A tyrosine sits among valine, alanine and leucine side chains on the helical surface of our target, a DUF3024 domain-containing protein from Chitinophagaceae. Polar and charged residues border this greasy patch, and facing it is a minibinder of 78 residues.

The target sequence: MCCGKSWVSHRYEQENLNECPFLFLQSMAFTSEQIDSITTLMDVYIAARRPPEHMRAQLDLGWRFDGLSLFIFEIRPQWNDHSVILHHDFAKATWVESKKQWNIYWHRASGKWQVYEPLQWAGNLQRFLLEVTKDPHHCFRG

The starting binder: QDDDDDFFDLEDGLEIFLLFMFRNPDNSYEAGEKLLIMILKNGDPDEKPEIIKRVKSAIKKQGKDHPKFIDFIDKVIQ

This is the structural model for those sequences.
């Protein structure tokens, strides 16, 4: 039974960048050019995929990155307390520098991230976004 | 393809642009402009006329009755 610990929302700030300081030498951060490319593409993707403005209080879309992982999520009010806004992550891509690839995951109902078997990795972010959009196996948004 | 694709692939970017510009037309103008600019920035400059031609053709086929898309294509030609 989940206790009273509030897992209901997290800030978008990057205050956890120092959790593993010895890993910073392993290219655990994107370059500013990579950040610009990721941000431009993801902002465009979200703008194109968001529901119409009148629906956004009930369902919206967002994205974030945390370290080398990129998340796409639904934004909804909590069903029993509409003052609480929930983010439900449904797609994840993690950049692996040694392989030059994004590893792709989907979010199981259990709360665990599962390797997305139909396309376990992509060499570019656009391929990941195309797969999430088409959702041919109904893993991401069911 | 065993080429050296990084974060951005031109053909996949065009496919995203063509899929998304017409799904939410009123949302998509600014997003589409930014994406097309990114596509053109990351592509070979010699390919720019062909990319613009493909975009114009898709807009004409899908969005010719949407004044915002007409204004967008005229701006991108600049």
């Amino acid at each position: 039974m989940c206790c009273g610990k509030s897992w209901v929302s997290h800030r978008y700030e990057q205050e956890n960048l120092n959790e593993c300081p010895f890993l910073f030498l392993q290219s655990m951060a994107f370059t500013s050019e990579q950040i610009d490319s990721i941000t431009t593409l993801m902002d465009v993707y979200i703008a194109a995929r968001r529901p119409p403005e009148h629906m956004r209080a009930q369902l919206d879309l967002g994205w974030r990155f945390d370290g080398l992982s990129l998340f796409i999520f639904e934004i909804r009010p909590q069903w029993n307390d509409h003052s609480v806004i929930l983010h439900h992550d449904f797609a994840k891509a993690t950049w692996v520098e040694s392989k030059k690839q994004w590893n792709i995951y989907w979010h199981r109902a259990s709360g665990k991230w599962q390797v997305y078997e139909p396309l376990q990795w992509a060499g570019n972010l656009q391929r990941f976004l195309l797969e999430v959009t088409k959702d041919p196996h109904h893993c991401f948004r069911g | 393809q065993d080429d050296d694709d990084d974060f951005f692939d031109l053909e996949d970017g065009l496919e995203i642009f063509l899929l998304f510009m017409f799904r939410n037309p009123d949302n998509s103008y600014e997003a589409g402009e930014k994406l097309l600019i990114m596509i053109l920035k990351n592509g070979d400059p010699d390919e720019k006329p062909e990319i613009i031609k493909r975009v114009k053709s898709a807009i004409k086929k899908q969005g010719k009755d949407h004044p915002k898309f007409i204004d967008f294509i005229d701006k991108v030609i600049q």

At the outset, the binder's first helix runs past the target's Asn124, Gln126 and Leu130 toward Tyr45 and Ala48, while its second helix rests on the target's Thr40, Leu41 and Val44. Every structure and every change in binding here is a computer's prediction, not a measurement. Each candidate carries mutations in the binder and is compared with the working design, the best one so far.

## Candidate 1

F7D, F20E and R23W together score far below the starting binder. The binder's Phe7 and Phe20 lie against largely nonpolar target surfaces, including Trp95 and Tyr45. Burying acids there is probably costly, even with the binder's Arg23 no longer facing the like charge of the target's Arg49. No reliable pose emerges to test that reading.

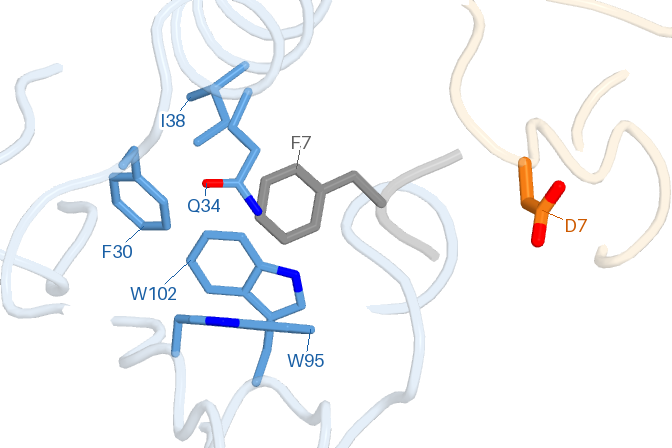
F7D overlaid on the earlier pose near Phe30, Trp95 and Trp102, with the old side chain gray, the new one orange and target residues blue. The close-ups each come from a single predicted structure, whose polar contacts are dashed; a bond that most other predictions lack is treated as absent in the text.

## Candidate 2

F8S is predicted to destabilize the complex. The binder's Phe8, in the first helix, leans on the target's Gln126. Serine offers much less surface, which may be why the binder no longer docks convincingly.

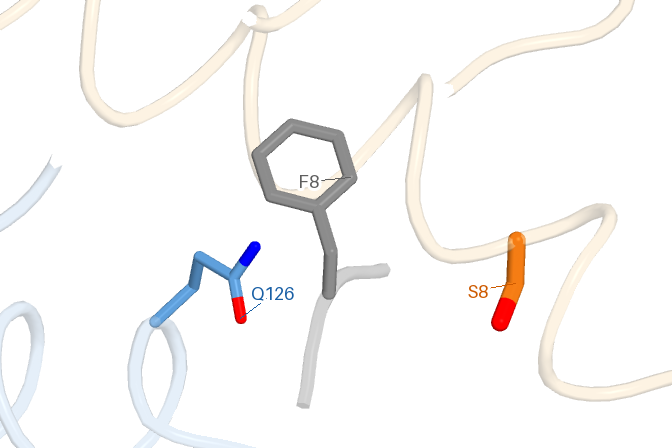
F8S overlaid on the earlier pose beside the target's Gln126.

## Candidate 3

F8N with N27I scores below the working design. The binder gives up the Phe8 ring and the loop amide of Asn27, which hydrogen-bonds to the target's Arg56. Isoleucine cannot make that bond, but with the pose uncertain, either loss could be responsible.

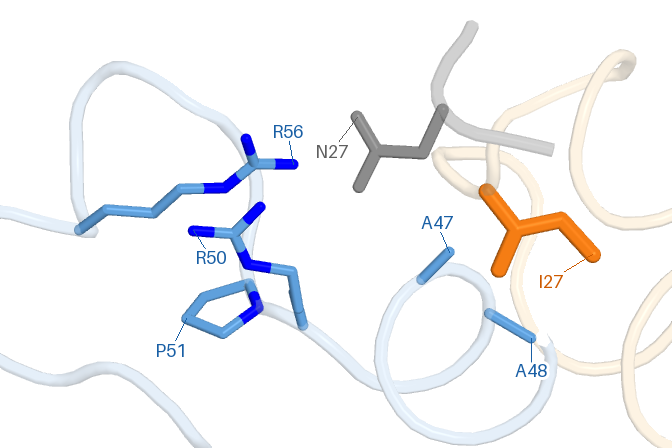
N27I near the target's Ala48, Pro51 and Arg56.

## Candidate 4

Pairing F7I with R23Y is predicted to destabilize the complex, leaving no dependable pose. Isoleucine keeps binder position 7 hydrophobic, though it may fit the target's Phe30, Trp95 and Trp102 less well than a flat ring. Tyrosine removes the charge near the target's Arg49, and we cannot separate the two effects.

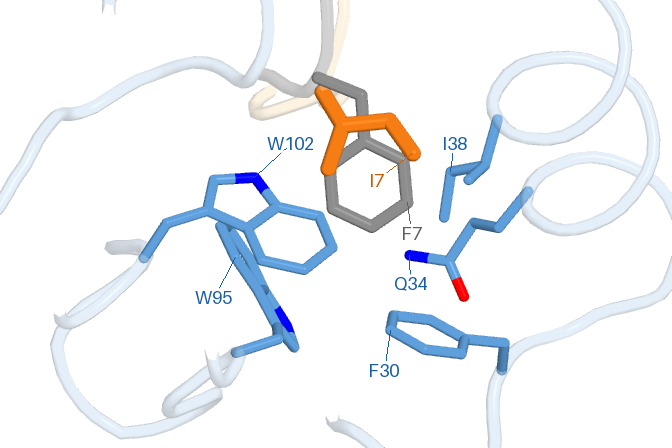
F7I among the target's Phe30, Ile38, Trp95 and Trp102.

## Candidate 5

F8K scores below the working design, and its placement is unresolved. Lysine has a long hydrocarbon stem, but that is apparently no substitute for a ring against the target's Gln126.

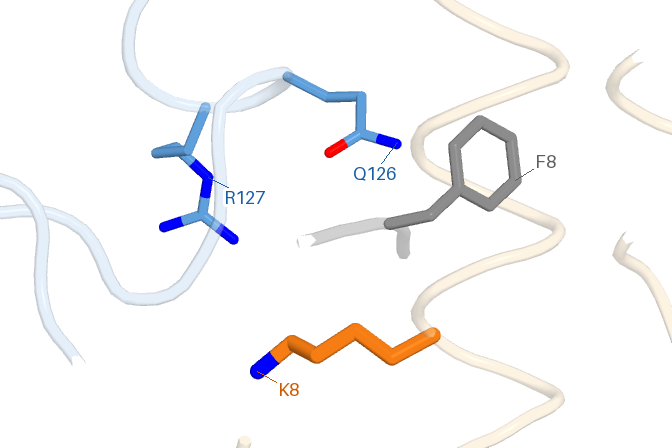
F8K overlaid on the earlier pose near the target's Gln126 and Arg127.

## Candidate 6

With D6E, D9Y and S28N, the candidate scores below the working design. The binder's Asp6 and Ser28 only graze the target, whereas its Asp9 rests on the target's Asn124. A bulky tyrosine might crowd that spot, but there is no trustworthy pose to check.

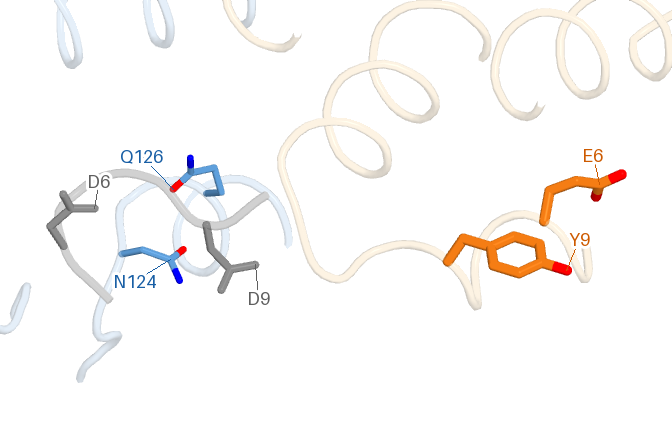
D6E and D9Y overlaid on the earlier pose near the target's Asn124 and Gln126.

## Candidate 7

N24V scores about level with the working design. In the binder's loop, Asn24 hydrogen-bonds to the backbone of the target's Ala48, and valine instead nestles against that alanine. The trade looks even, and asparagine stays.

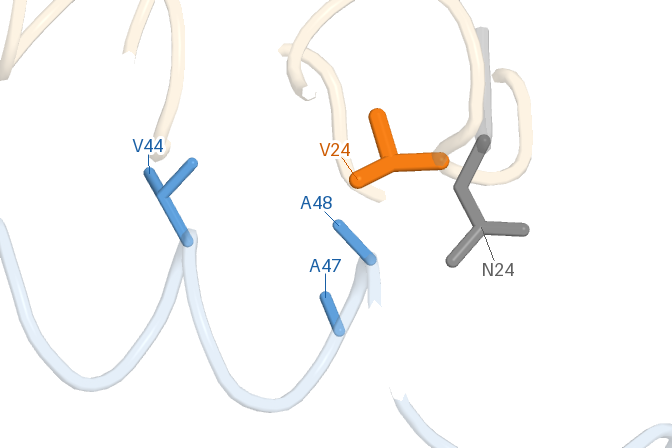
N24V near the target's Val44, Ala47 and Ala48, with the old binder overlaid on the new pose.

## Candidate 8

L35V is predicted to destabilize the complex. The binder's Leu35 reaches from the second helix to the target's Val44. Valine is shorter and less comfortable in a helix, and either property could explain why the docking becomes uncertain.

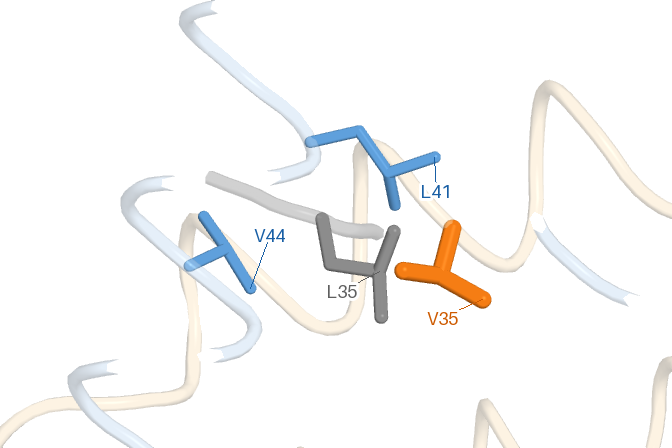
L35V facing the target's Leu41 and Val44.

## Candidate 9

F8V scores below the working design, with no clear binding arrangement. Valine preserves the nonpolar character of the binder's Phe8 beside the target's Gln126, so size or shape seems to matter too.

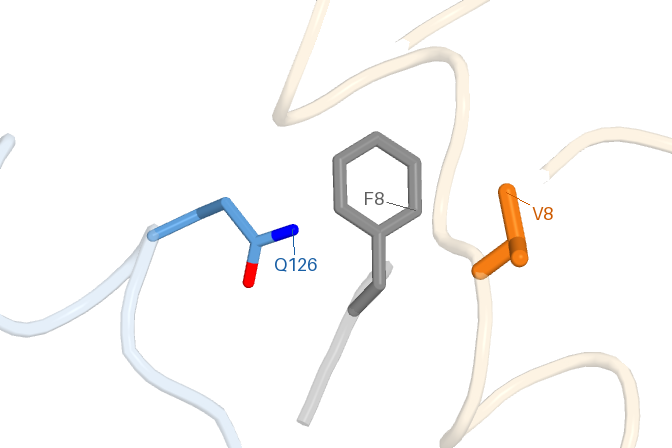
F8V overlaid on the earlier pose beside the target's Gln126.

## Candidate 10

A31L is predicted to stabilize the complex, and this becomes the working design. Alanine at this second-helix position touches the target's Val44, while the longer leucine reaches Asp43. The binder's Phe20 also gains contact with the target's Val44 and Ala47, and its Asn24 bonds to the Ala47 backbone. The benefit may therefore include a reseating of the neighbours.

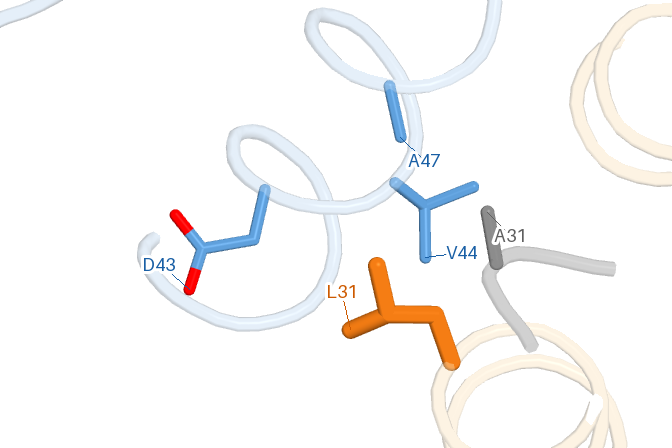
A31L beside the target's Asp43, Val44 and Ala47.

## Candidate 11

D5L, D9E and F20Y together score below the working design. Binder position 5 has no lasting target contact either way. Glu9 keeps the target's Asn124 and adds a backbone hydrogen bond to Gln126, while Tyr20 covers the target's Val44, Ala47 and Ala48 just as phenylalanine does. These contacts do not explain the decline.

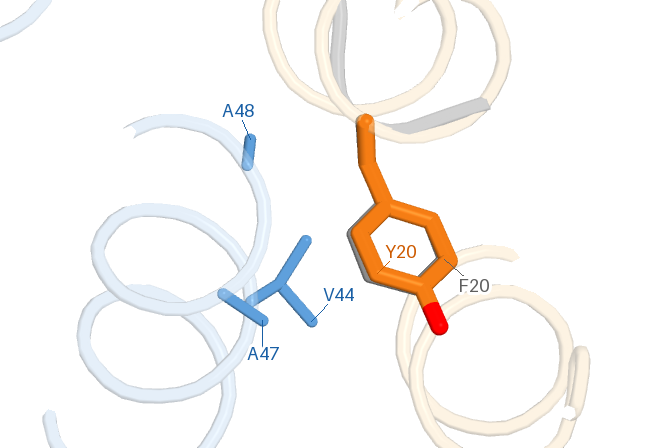
F20Y against the target's Val44, Ala47 and Ala48.

## Candidate 12

F8E is predicted to destabilize the complex severely, and no credible pose remains. An acid replaces the ring lying on the target's Gln126. Even with the target's Arg127 nearby, charge seems a poor exchange for that aromatic surface.

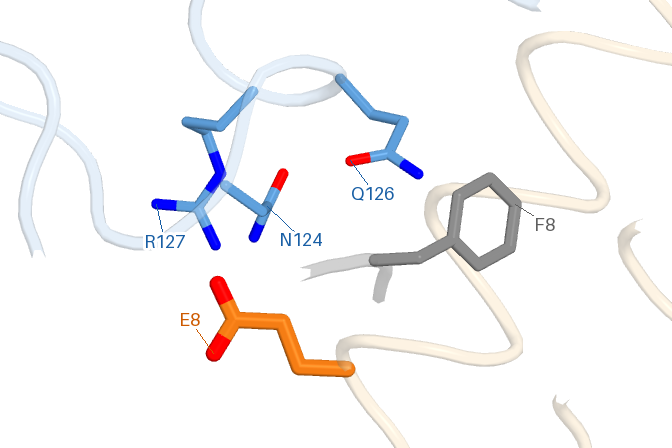
F8E overlaid on the earlier pose near the target's Asn124, Gln126 and Arg127.

## Candidate 13

The combination of F8L, E15F and L31Q scores far below the working design. It removes the binder's ring beside the target's Gln126, enlarges the side chain facing Leu130, and makes the leucine against Asp43 polar. With the docking unresolved, we cannot divide the blame.

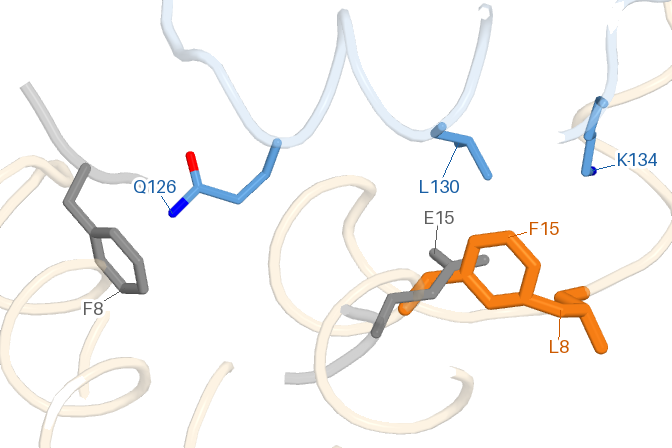
E15F and F8L near the target's Gln126, Leu130 and Lys134.

## Candidate 14

D12I, G13S and F20Y are predicted to stabilize the complex greatly, and all three carry forward. The binder's Asp12 forms a salt bridge with the target's Arg127. Isoleucine gives that up and packs against Gln126, Arg127 and Leu130, plausibly suiting their hydrocarbon portions. Where the binder's Gly13 hardly meets the target's Gln126, serine hydrogen-bonds to it. Tyr20 keeps the contacts of phenylalanine.

Nearby, the binder's Ile16 gains the target's Val44 and Tyr45, its Asp9 shifts from Asn124 to Gln126, and its Phe8 and Glu15 lose their packing. No single mutation can claim the gain.

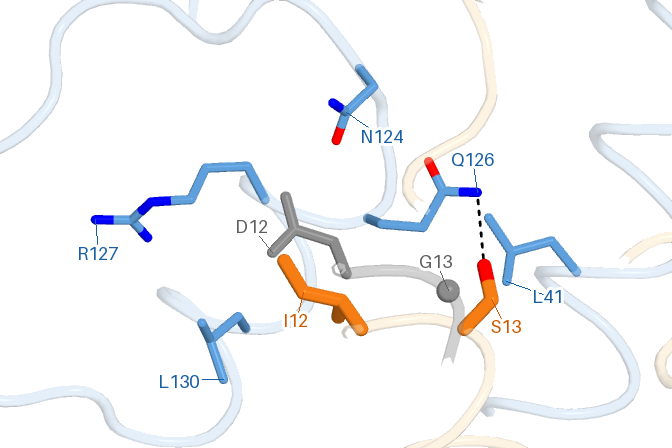
D12I and G13S near the target's Gln126, Arg127 and Leu130.

## Candidate 15

R23K leaves the predicted stability essentially unchanged. The binder's Arg23 now hydrogen-bonds to the backbone of the target's Ala48 and Arg50. Lysine does the same and adds some packing on Ala48, so either basic residue appears to serve. Arginine stays.

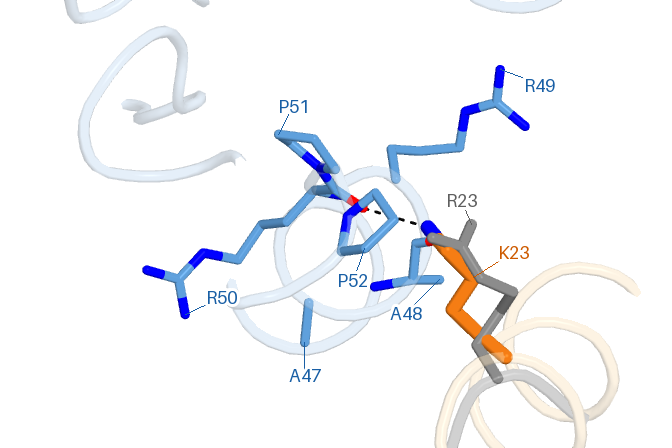
R23K beside the target's Ala48, Arg49 and Arg50.

## Candidate 16

I16A with L19E scores far below the working design and cannot be placed reliably. The binder's Ile16 covers the target's Val44 and Tyr45, and its Leu19 lies on Ala48 and Arg49. Shrinking one and charging the other probably strips away central hydrophobic packing, which an acid near arginine does not repay.

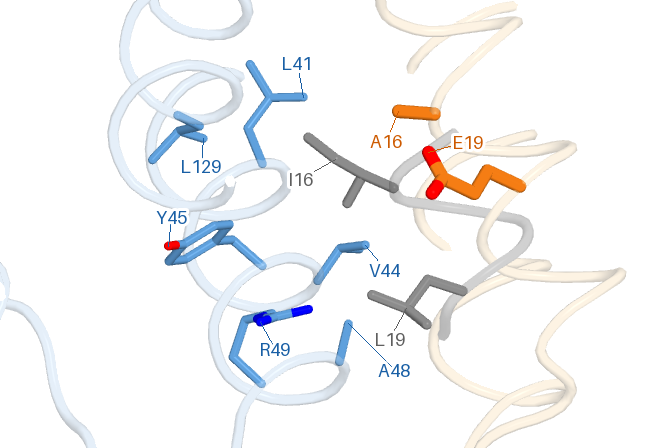
I16A and L19E facing the target's Val44, Tyr45, Ala48 and Arg49.

## Candidate 17

F8M and I12L are predicted to destabilize the complex sharply. Methionine reaches the target's Ser37, Leu41 and Gln126, where the binder's Phe8 now only brushes the surface, and Leu12 keeps the partners of isoleucine. Yet the binder's Ile16 and Leu31 both lose the target's Val44. New contacts at the edge may come at the centre's expense.

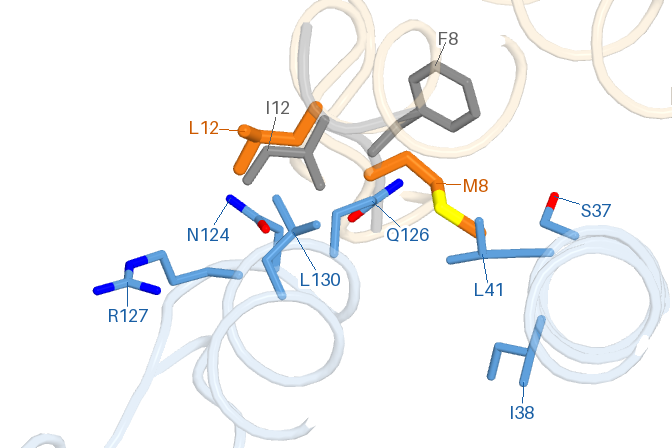
I12L and F8M near the target's Ser37, Leu41, Gln126 and Leu130.

## Candidate 18

D9E with L35M scores above the working design and replaces it. The binder's Glu9 spans the target's Asn124 and Gln126, where aspartate reaches only Gln126. Its flexible Met35 spreads over the target's Thr40, Leu41 and Val44, where leucine meets only Val44. Extra reach could help at either position.

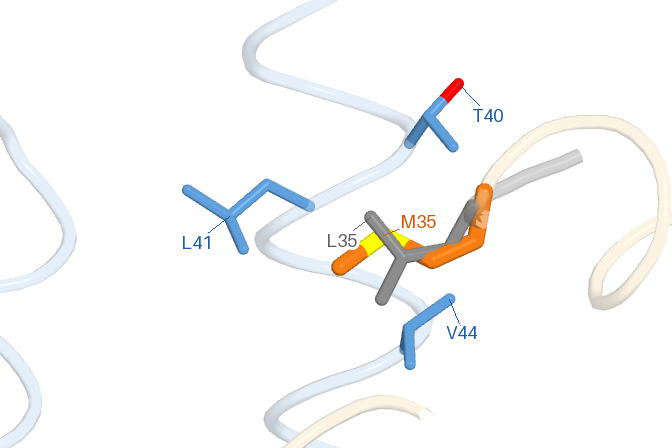
L35M against the target's Thr40, Leu41 and Val44.

## Candidate 19

I12L, Y20K and L31E together score far below the working design, with no convincing pose. Leucine reshapes the side chain facing the target's Gln126 and Leu130. The other two mutations put charges against the target's Val44, with the binder's Glu31 also beside the target's acidic Asp43. Burial of charge and repulsion are both plausible causes.

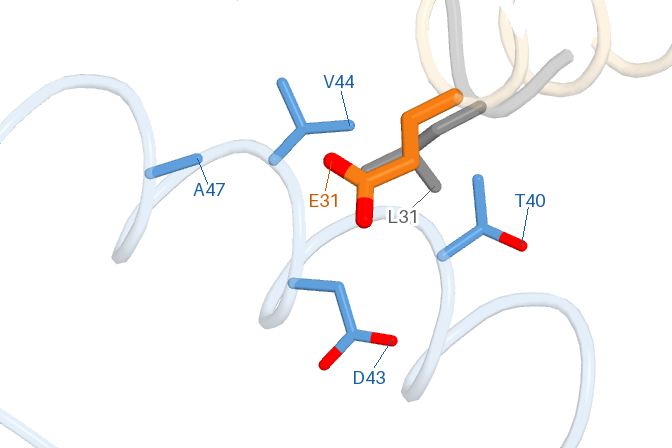
L31E overlaid on the earlier pose near the target's Thr40, Asp43, Val44 and Ala47.

## What the target wants

The best design overall is candidate 18, carrying D9E, D12I, G13S, F20Y, A31L and L35M. It scores far above the start, and its interface is predicted with confidence.

Its sequence: QDDDDDFFELEISLEIFLLYMFRNPDNSYELGEKMLIMILKNGDPDEKPEIIKRVKSAIKKQGKDHPKFIDFIDKVIQ

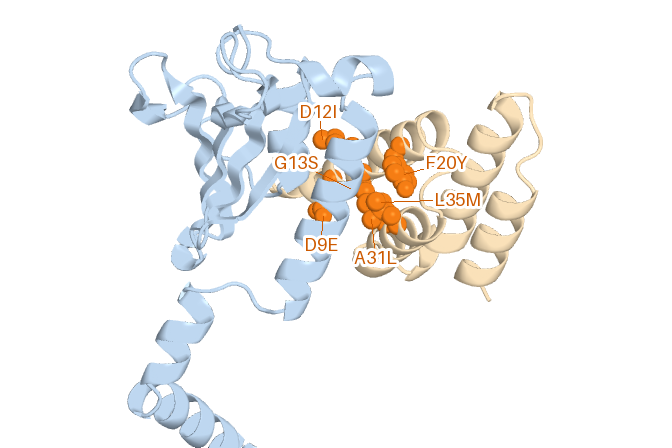
The final complex, with the target pale blue, the binder pale orange and side chains that differ from the start as orange spheres.

The predictions favor a hydrophobic cover over the target's Leu41, Val44, Tyr45 and Ala48, supplied by the binder's Ile16, Leu19, Leu31, Met35, Met38 and an aromatic ring at position 20. Only Leu31 shows its benefit in isolation. Around the target's Gln126, they favor isoleucine at binder position 12, a small hydrogen-bonding serine at 13 and glutamate at 9, each introduced alongside other mutations.

At the rim, arginine or lysine at binder position 23 can bond to the target's backbone, and the binder's Lys34 and Lys41 pair with the target's Asp36 and Glu33. Phenylalanine is the preferred residue at binder position 8: despite its modest contacts, every candidate replacing it scores lower. The predictions argue against shortening the side chains that face the target's Val44, or placing charges on that nonpolar patch.